# Fitting an antibody to a charged site on a PARP-type domain

How do you cover a small oily patch without upsetting the charges around it? That is the problem posed by this site on a PARP-type domain-containing protein from Planctomycetia. Proline, valine and phenylalanine offer nonpolar surface, while nearby acidic and basic side chains need either water or a polar partner.

The target sequence: MALIFHGQSTCSICGGILQKTDQIVAFAAFIADKGDPLWRYSDSAMHETCVEEWVFRDEFLARYESAREWFRRVQRQYPTLEALGAALHDGHIEYPEK

The starting antibody Fv: VH: DVHLQESGPGLVKPSQSLSLTCYVTGYSITSRGHWTWIRQFPGNKLEWMGYISYEGYTNYNPSLKNRISITRDTSKNQFFLKLNSVTAEDTASYYCAANSRDGYLRLDYWGQGTTLTVSS VL: QIVLTQSPAIMSASPGEKVTLTCSASSTVNSPGVYWYQQKPGSSPKLWIYSASNLASGVPARFSGSGSGTSYSLTISSLEAEDGASYFCHQGQSYPMTFGGGTKLEIK

The two are predicted to dock like this:
């Protein structure tokens, strides 16, 4: 989840200051490629009203949900940190292509 | 060094569907980018029609949403425009375009354009 | 949607003159602002200025861009004959992406 410092942090869409009284949505990091057009919005916070009119809204939210579905699948398959660690070490985890 | 080239029929009858192909060379359409269709009407007005992303997500101008389809064939490195139920108002030059690797909103790459006329 | 208005639609100027083209938005264009395209007759549009003020590759230094919010401009400090073209502003941050109607710059 993105860290938010109210009165200092900015909305990644509009650049405006995020106030404690704003309706804010935050996203965990889910895009690793810095060359991705949407990388700058991954691990960021946004005003909810800015998201509603945003040109990339549907694409971004669909990609975020896809990443969350992959994470939930991995958690079900490897429900403990030990099981997950062993699977990563052995190369058994198939990362999402995106 | 990305190159885009449009191809299409030039003339379409009213009520039929317009179909265009964008041939892309020098870059894979699955690597990055928003693979975009833009048209220019007589009188020079430009209209963004929509895109297909490198991951296959589509986004369409709401004015066209019920008539437009953008698809791709990743094995041929091509993407396509289909516009249903055309009228004379769809007469325009059609461009394919794409953003650079460095920017998400800048359209650095444009095809030469192809003119499509809708006429009886 | 954000309507971008460019006035005048046609502008004439002589070589050596300073020229300013304007682009007004019906509501705030979010950071990084508008993009400008140059189009010559018979050719496709070409990216000219990005993020309101940055020159695209190969664009002469006599061009500059400025503005924020609802008011943007493209300036040519000393017009040259090769600058005759149509210039379009564009915003892509708000759905749907929109273009201005363009200003055709004619060289006297």

Numbering runs sequentially along each chain, rather than following an antibody scheme. All structures here are computed, and every verdict on binding is a prediction drawn from a modeled interface.

At the start, the heavy chain surrounds target Phe56 and Glu59 and reaches out to Asp33 and Arg63. The light chain meets target Ile13, Cys14, Glu53 and Val55. Each step edits the best design so far and is compared with it.

## 1. What does heavy-chain S53N/Y54E do?

The pair ranks worse and is dropped. Heavy-chain Tyr54 lies against target Asp36 and hydrogen-bonds to it and to Arg63, while heavy-chain Ser53 only grazes target Glu59. The variant cannot be placed reliably, but losing the ring and bringing an acid near Asp36 is a plausible cost.

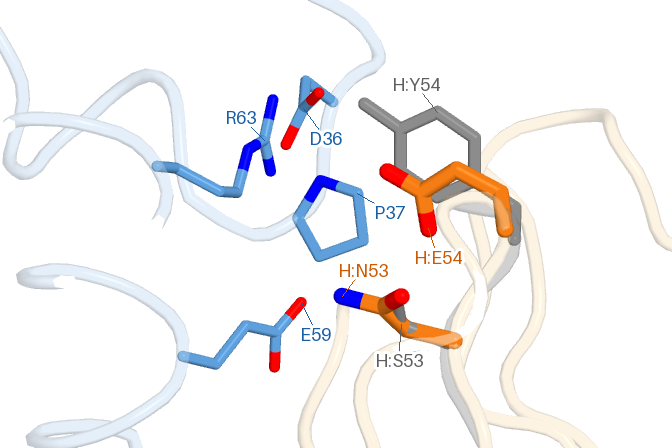
Heavy-chain S53N/Y54E overlaid on the earlier pose, with old side chains gray, new ones orange, and target Asp36, Pro37, Glu59 and Arg63 blue. Each close-up shows one of several predicted models, with close polar atoms joined by dashes; the discussion ignores those that don't recur across predictions.

## 2. How does heavy-chain G33Q fare?

It underperforms in silico, so the starting design stays. Heavy-chain Gly33 only brushes target Pro37, and the glutamine version has no trustworthy pose, so contacts explain little. The loop may need glycine's small size or flexibility.

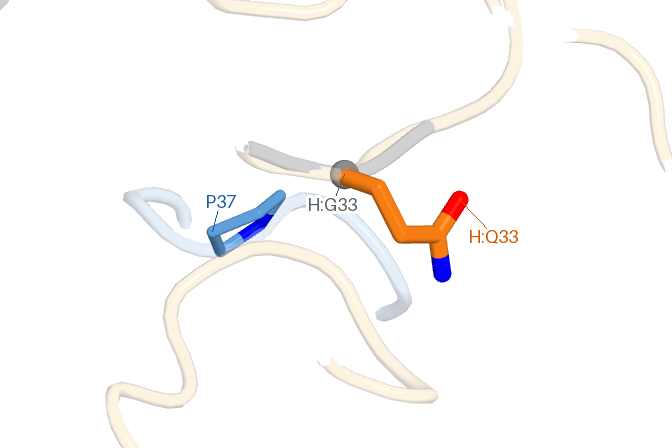
Heavy-chain G33Q overlaid on the earlier pose beside target Pro37.

## 3. What comes of heavy-chain E55R/Y57N/Y104R?

This step ranks worse and is set aside. It removes a salt bridge from heavy-chain Glu55 to target Arg63, along with two heavy-chain rings: Tyr57, on the helix carrying Arg63, and Tyr104, on target Pro37, Arg40 and Phe56. The new geometry is uncertain. Lost packing could be responsible, as could placing arginines near the target's own.

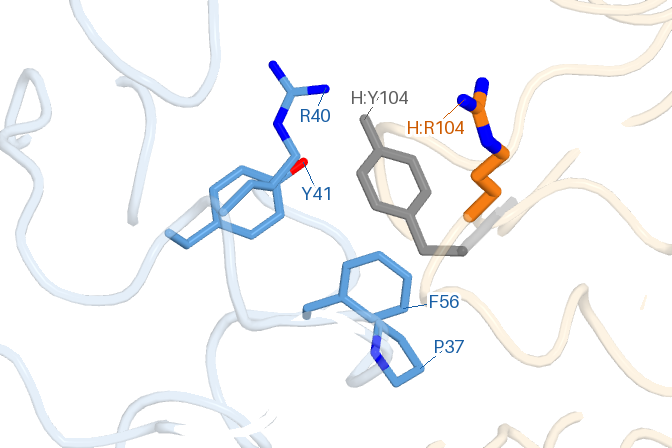
Heavy-chain Y104R overlaid on the earlier pose near target Pro37, Arg40, Tyr41 and Phe56.

## 4. What about light-chain N30S?

Serine ranks worse here, and asparagine stays. Light-chain Asn30 rests against target Ile13 and Cys14. A shorter side chain might cover less of that loop, though there is no dependable model of the variant to check.

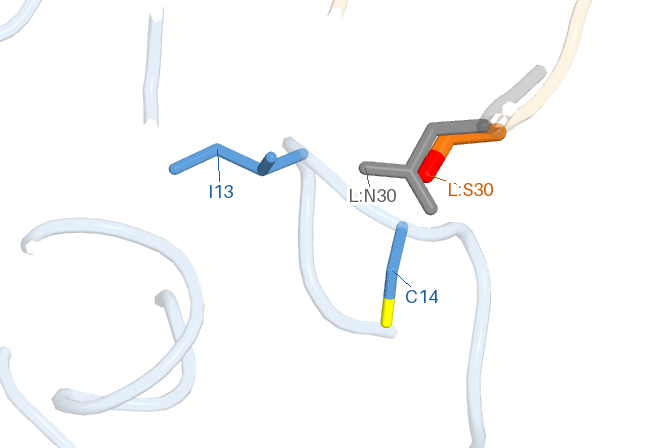
Light-chain N30S overlaid on the earlier pose beside target Ile13 and Cys14.

## 5. What happens with heavy-chain H34Y?

The edit outperforms the start in silico and is carried forward. Like the histidine, heavy-chain Tyr34 touches target Phe56 and Glu59 and hydrogen-bonds to Glu59, but it also reaches Pro37. The longer aromatic probably helps by covering more nonpolar surface while still giving the acid a partner.

Its neighbors adjust too. Heavy-chain Arg32 shifts its packing from target Gly35 to Asp36 and Pro37. Heavy-chain Tyr51 trades its contacts with target Phe56 and Glu59 for a hydrogen bond to the Val55 backbone.

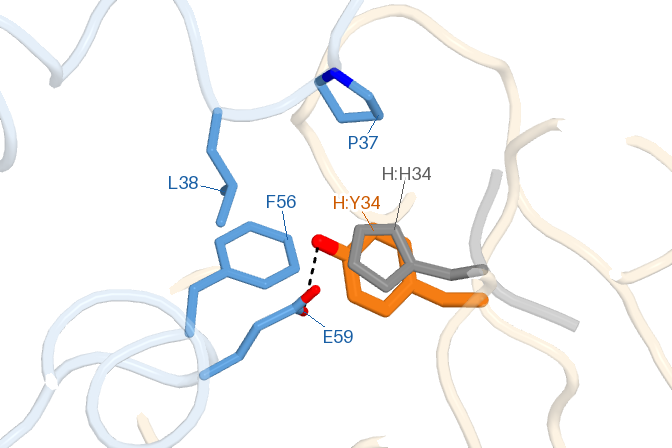
Heavy-chain H34Y among target Pro37, Leu38, Phe56 and Glu59.

## 6. How does light-chain Q93N compare?

It ranks about the same, so glutamine remains. Both versions hydrogen-bond to target Val55, backbone to backbone. That bond does not use the side chain, which may be why shortening it by one carbon is tolerated.

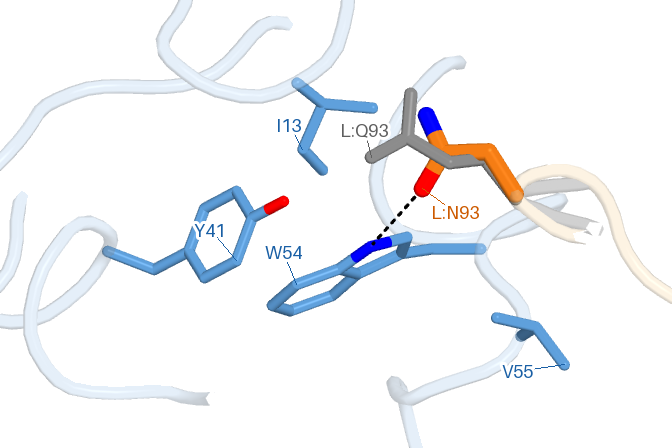
Light-chain Q93N with target Ile13, Tyr41, Trp54 and Val55.

## 7. What do heavy-chain Y54M/D102R and light-chain Y95S do?

Together they rank far worse and are discarded. Methionine cannot reproduce the hydrogen bonds from heavy-chain Tyr54 to target Asp36 and Arg63. Heavy-chain Asp102 hardly meets the target, and light-chain Tyr95 makes a backbone bond to target Glu53 that its ring may help position. With no reliable pose, the cause remains open.

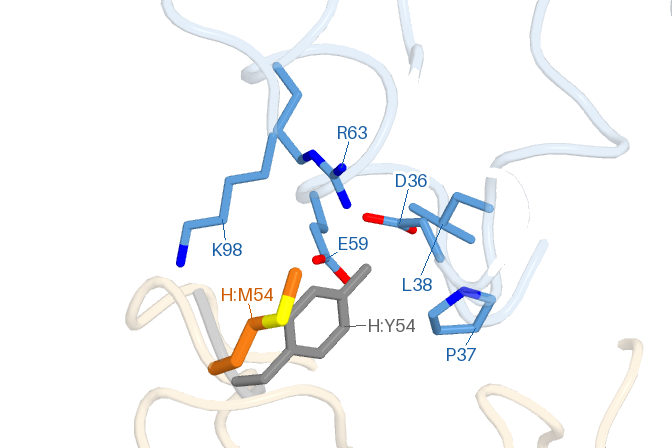
Heavy-chain Y54M with nearby target residues, including Asp36, Pro37 and Arg63.

## 8. How do heavy-chain S53L and light-chain Y95N fare?

The variant underperforms in silico by a wide margin and is not kept. In the best design so far, heavy-chain Ser53 hydrogen-bonds to target Glu59, which leucine's side chain cannot do. Light-chain Tyr95 also loses its ring, beside its backbone bond to target Glu53. Either change could matter, and the modeled complex is too uncertain to say which.

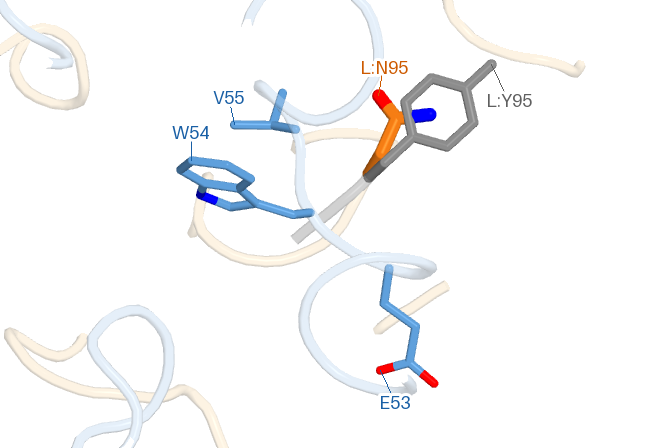
Light-chain Y95N overlaid on the earlier pose beside target Glu53, Trp54 and Val55.

## 9. What comes of heavy-chain E55Y/G103D with light-chain N30S?

This combination ranks better and becomes the best design so far. Heavy-chain Tyr55 keeps the glutamate's packing against target Arg63 and adds a hydrogen bond to Glu97. Heavy-chain position 103 goes from faint contacts to none that persist, and light-chain Ser30 holds target Cys14 but lets go of Ile13.

Elsewhere, heavy-chain Trp48, Tyr51 and Tyr104 gain packing against target Val55, Phe56 and Pro37, respectively. Tyr104 loses a hydrogen bond to target Arg40, and heavy-chain Leu105 leaves target Val55. The new tyrosine is a tempting explanation, especially as N30S alone ranks worse, but no variant isolates it.

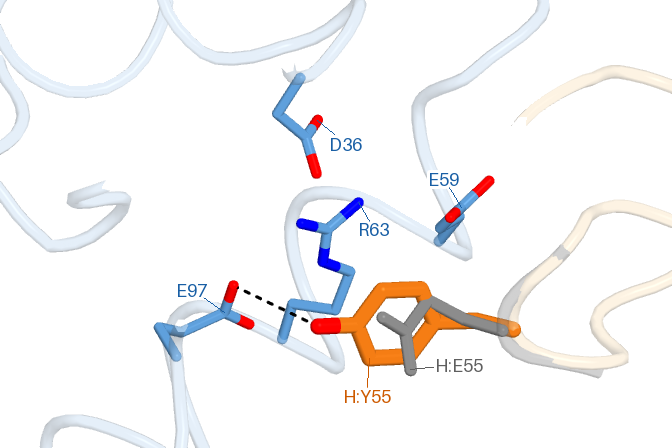
Heavy-chain E55Y with target Asp36, Glu59, Arg63 and Glu97.

## 10. What happens with heavy-chain Y54T/L105G?

The design ranks worse, and neither edit survives. Heavy-chain Tyr54 links target Asp36 and Arg63 and covers Pro37, while heavy-chain Leu105 leans on target Phe56. Their smaller replacements make no lasting contact, which likely explains the decline. Heavy-chain Tyr55 also switches its hydrogen bond from target Glu97 to Asp36, and light-chain Ser31 loses hold of target Cys14.

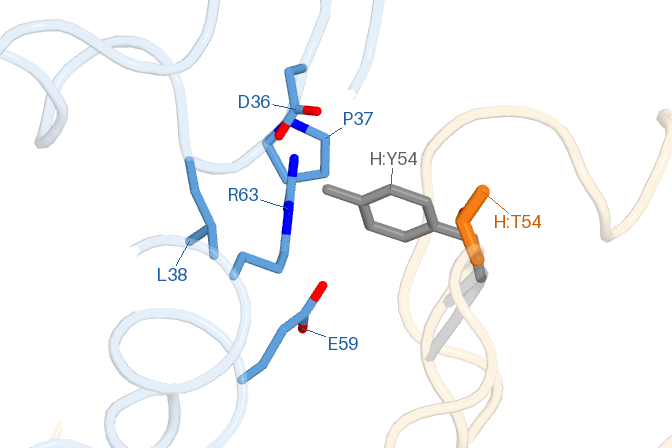
Heavy-chain Y54T with target Asp36, Pro37, Leu38, Glu59 and Arg63.

## 11. How does heavy-chain Y34H/R101S compare?

The result is roughly a tie, leaving the best design so far unchanged. Heavy-chain His34 still touches target Phe56 and bonds to Glu59, but no longer packs against Pro37 or Glu59. Heavy-chain position 101 stays at the fringe.

Why does undoing step 5 cost so little? Heavy-chain Tyr51 and Tyr55 gain hydrogen bonds to target Glu59 and may compensate, suggesting that an edit's value depends on its surroundings.

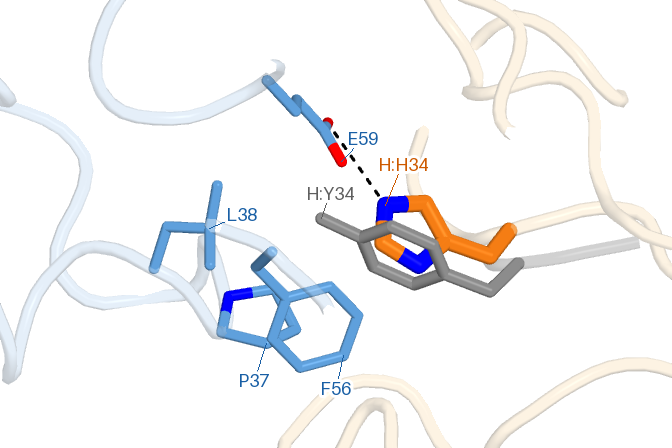
Heavy-chain Y34H among target Pro37, Leu38, Phe56 and Glu59.

## 12. What do heavy-chain D103G and light-chain S94M do?

They outperform the best design so far in silico, and both are kept. Light-chain Ser94 only skims target Glu53 and Val55, whereas methionine settles against Glu53. A long, flexible nonpolar side chain can suit such a spot, because even glutamate has carbon surface to cover.

Heavy-chain position 103 has no stable contact either way, though restoring glycine could relax its loop, so the credit cannot be divided. Heavy-chain Arg32 regains target Gly35, while light-chain Ser31 loses packing against target Cys14 and light-chain Gln93 loses a hydrogen bond to target Trp54.

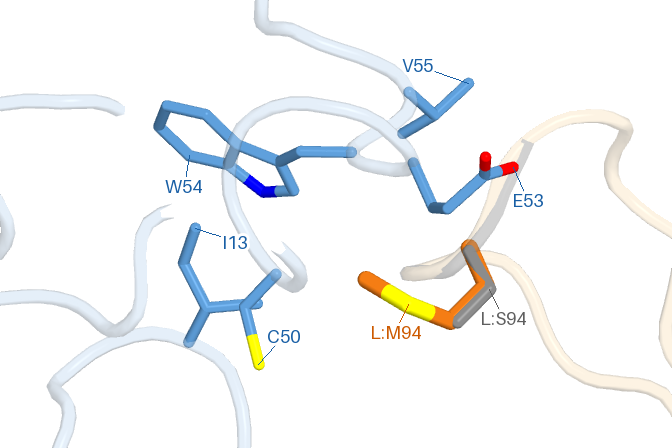
Light-chain S94M with target Ile13, Cys50, Glu53, Trp54 and Val55.

## 13. What about heavy-chain Y57E?

This single edit ranks far worse and is rejected. Heavy-chain Tyr57 lies across target Glu59, Ala62 and Arg63, along one face of a helix. Although the variant finds no convincing pose, glutamate presumably gives up that broad contact and brings a like charge toward Glu59.

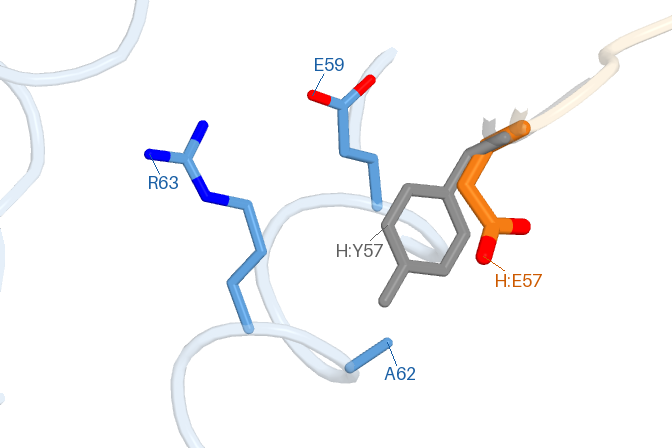
Heavy-chain Y57E beside target Glu59, Ala62 and Arg63.

## 14. How does heavy-chain Y34H/Y55R/N59Y fare?

It underperforms heavily in silico and is dropped. Heavy-chain Tyr55 touches target Arg63 and bonds to Glu97, and an arginine there might be repelled by Arg63. Heavy-chain Asn59 bonds to the backbone of target Val55, a job that bulky tyrosine may fit poorly. Y34H risks the contact with target Pro37, but is tolerated in step 11. No firm pose is available to test these ideas.

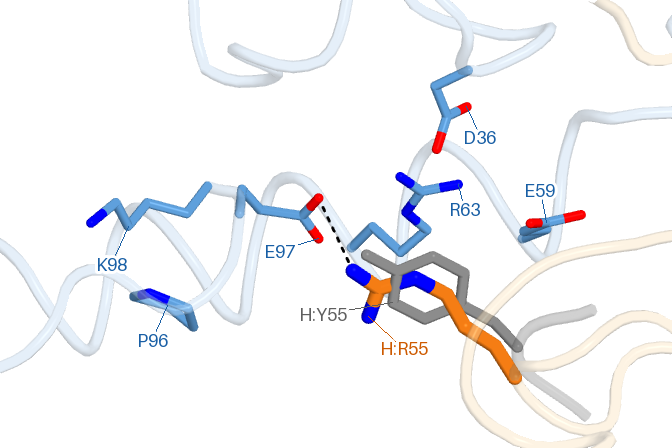
Heavy-chain Y55R with nearby target residues, including Arg63, Glu97 and Lys98.

## 15. What comes of heavy-chain S53E with light-chain S30I/Y95W?

The trio ranks far worse, so nothing carries forward. Heavy-chain Ser53 hydrogen-bonds to target Glu59, which a glutamate would be expected to repel. The light-chain edits add bulk where Ser30 meets target Cys14 and Tyr95 meets target Glu53 and Val55. Repulsion and crowding are both plausible, but the variant's placement is unresolved.

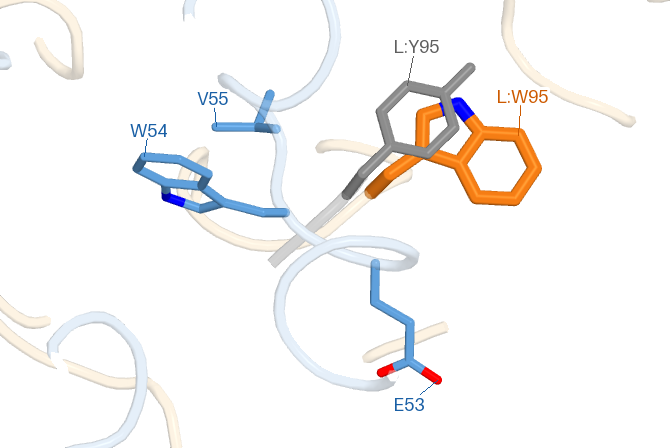
Light-chain Y95W beside target Glu53, Trp54 and Val55.

## 16. What happens with heavy-chain N59F and light-chain Y95F?

This pair ranks far worse and is left behind. Heavy-chain Phe59 touches target Val55, Arg57 and Asp58, but forfeits asparagine's hydrogen bond to the Val55 backbone. Light-chain Phe95 keeps the tyrosine's contacts and adds packing against target Glu53.

Meanwhile, light-chain Gln93 loses its bond to target Tyr41 and its packing against Trp54, and heavy-chain Arg32 stops packing against target Gly35. The added nonpolar contact apparently does not repay these losses.

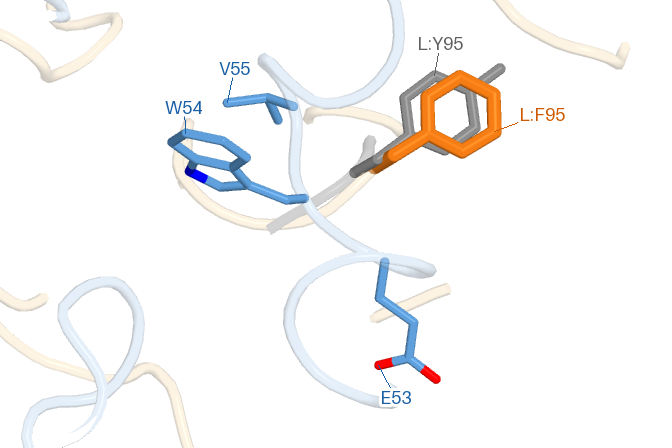
Light-chain Y95F beside target Glu53, Trp54 and Val55.

## What does this target want from a binder?

The overall best is the design from step 12, carrying heavy-chain H34Y/E55Y and light-chain N30S/S94M. It ranks far better than the start, and its interface is predicted with moderate confidence.

Its sequence: VH: DVHLQESGPGLVKPSQSLSLTCYVTGYSITSRGYWTWIRQFPGNKLEWMGYISYYGYTNYNPSLKNRISITRDTSKNQFFLKLNSVTAEDTASYYCAANSRDGYLRLDYWGQGTTLTVSS VL: QIVLTQSPAIMSASPGEKVTLTCSASSTVSSPGVYWYQQKPGSSPKLWIYSASNLASGVPARFSGSGSGTSYSLTISSLEAEDGASYFCHQGQMYPMTFGGGTKLEIK

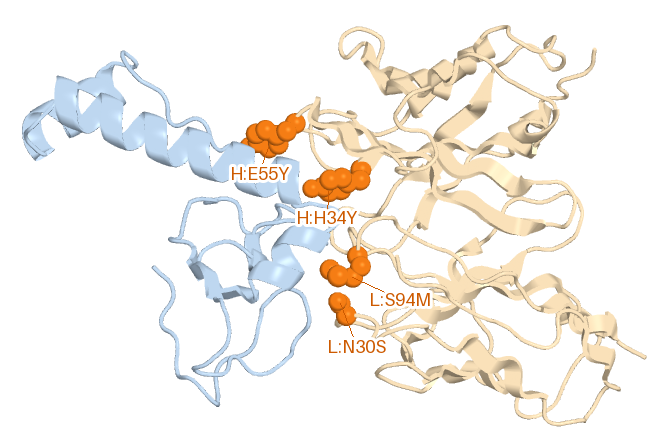
The whole final complex, with the target pale blue, the binder pale orange and side chains that differ from the start as orange spheres.

The predictions favor heavy-chain tyrosines, whose rings cover surface while their hydroxyls can partner charged groups. Tyr57, on the target helix, and Tyr34, over target Pro37, Phe56 and Glu59, have support from single edits, although histidine at 34 can serve in some settings. Tyr54, between target Asp36 and Arg63, and Tyr55, reaching target Glu97, are supported only by combined edits.

Among these rings, the favored designs keep small polar residues: heavy-chain Ser53 for target Glu59 and heavy-chain Asn59 for the target Val55 backbone. Heavy-chain Arg32 pairs with target Asp33, and nonpolar heavy-chain Leu105 and light-chain Met97 cover target Phe56 and Val55. On the light chain, the models favor glutamine or asparagine at 93 and tyrosine at 95, bonding through their backbones to target Val55 and Glu53, with methionine between them.

The predictions argue against acids at heavy-chain 53, 54 or 57, arginine at heavy-chain 55, bulk at heavy-chain 33 or 59, and replacing light-chain Tyr95, though most of these warnings come from grouped edits. Overall, they favor adding packing while preserving the hydrogen bonds around it.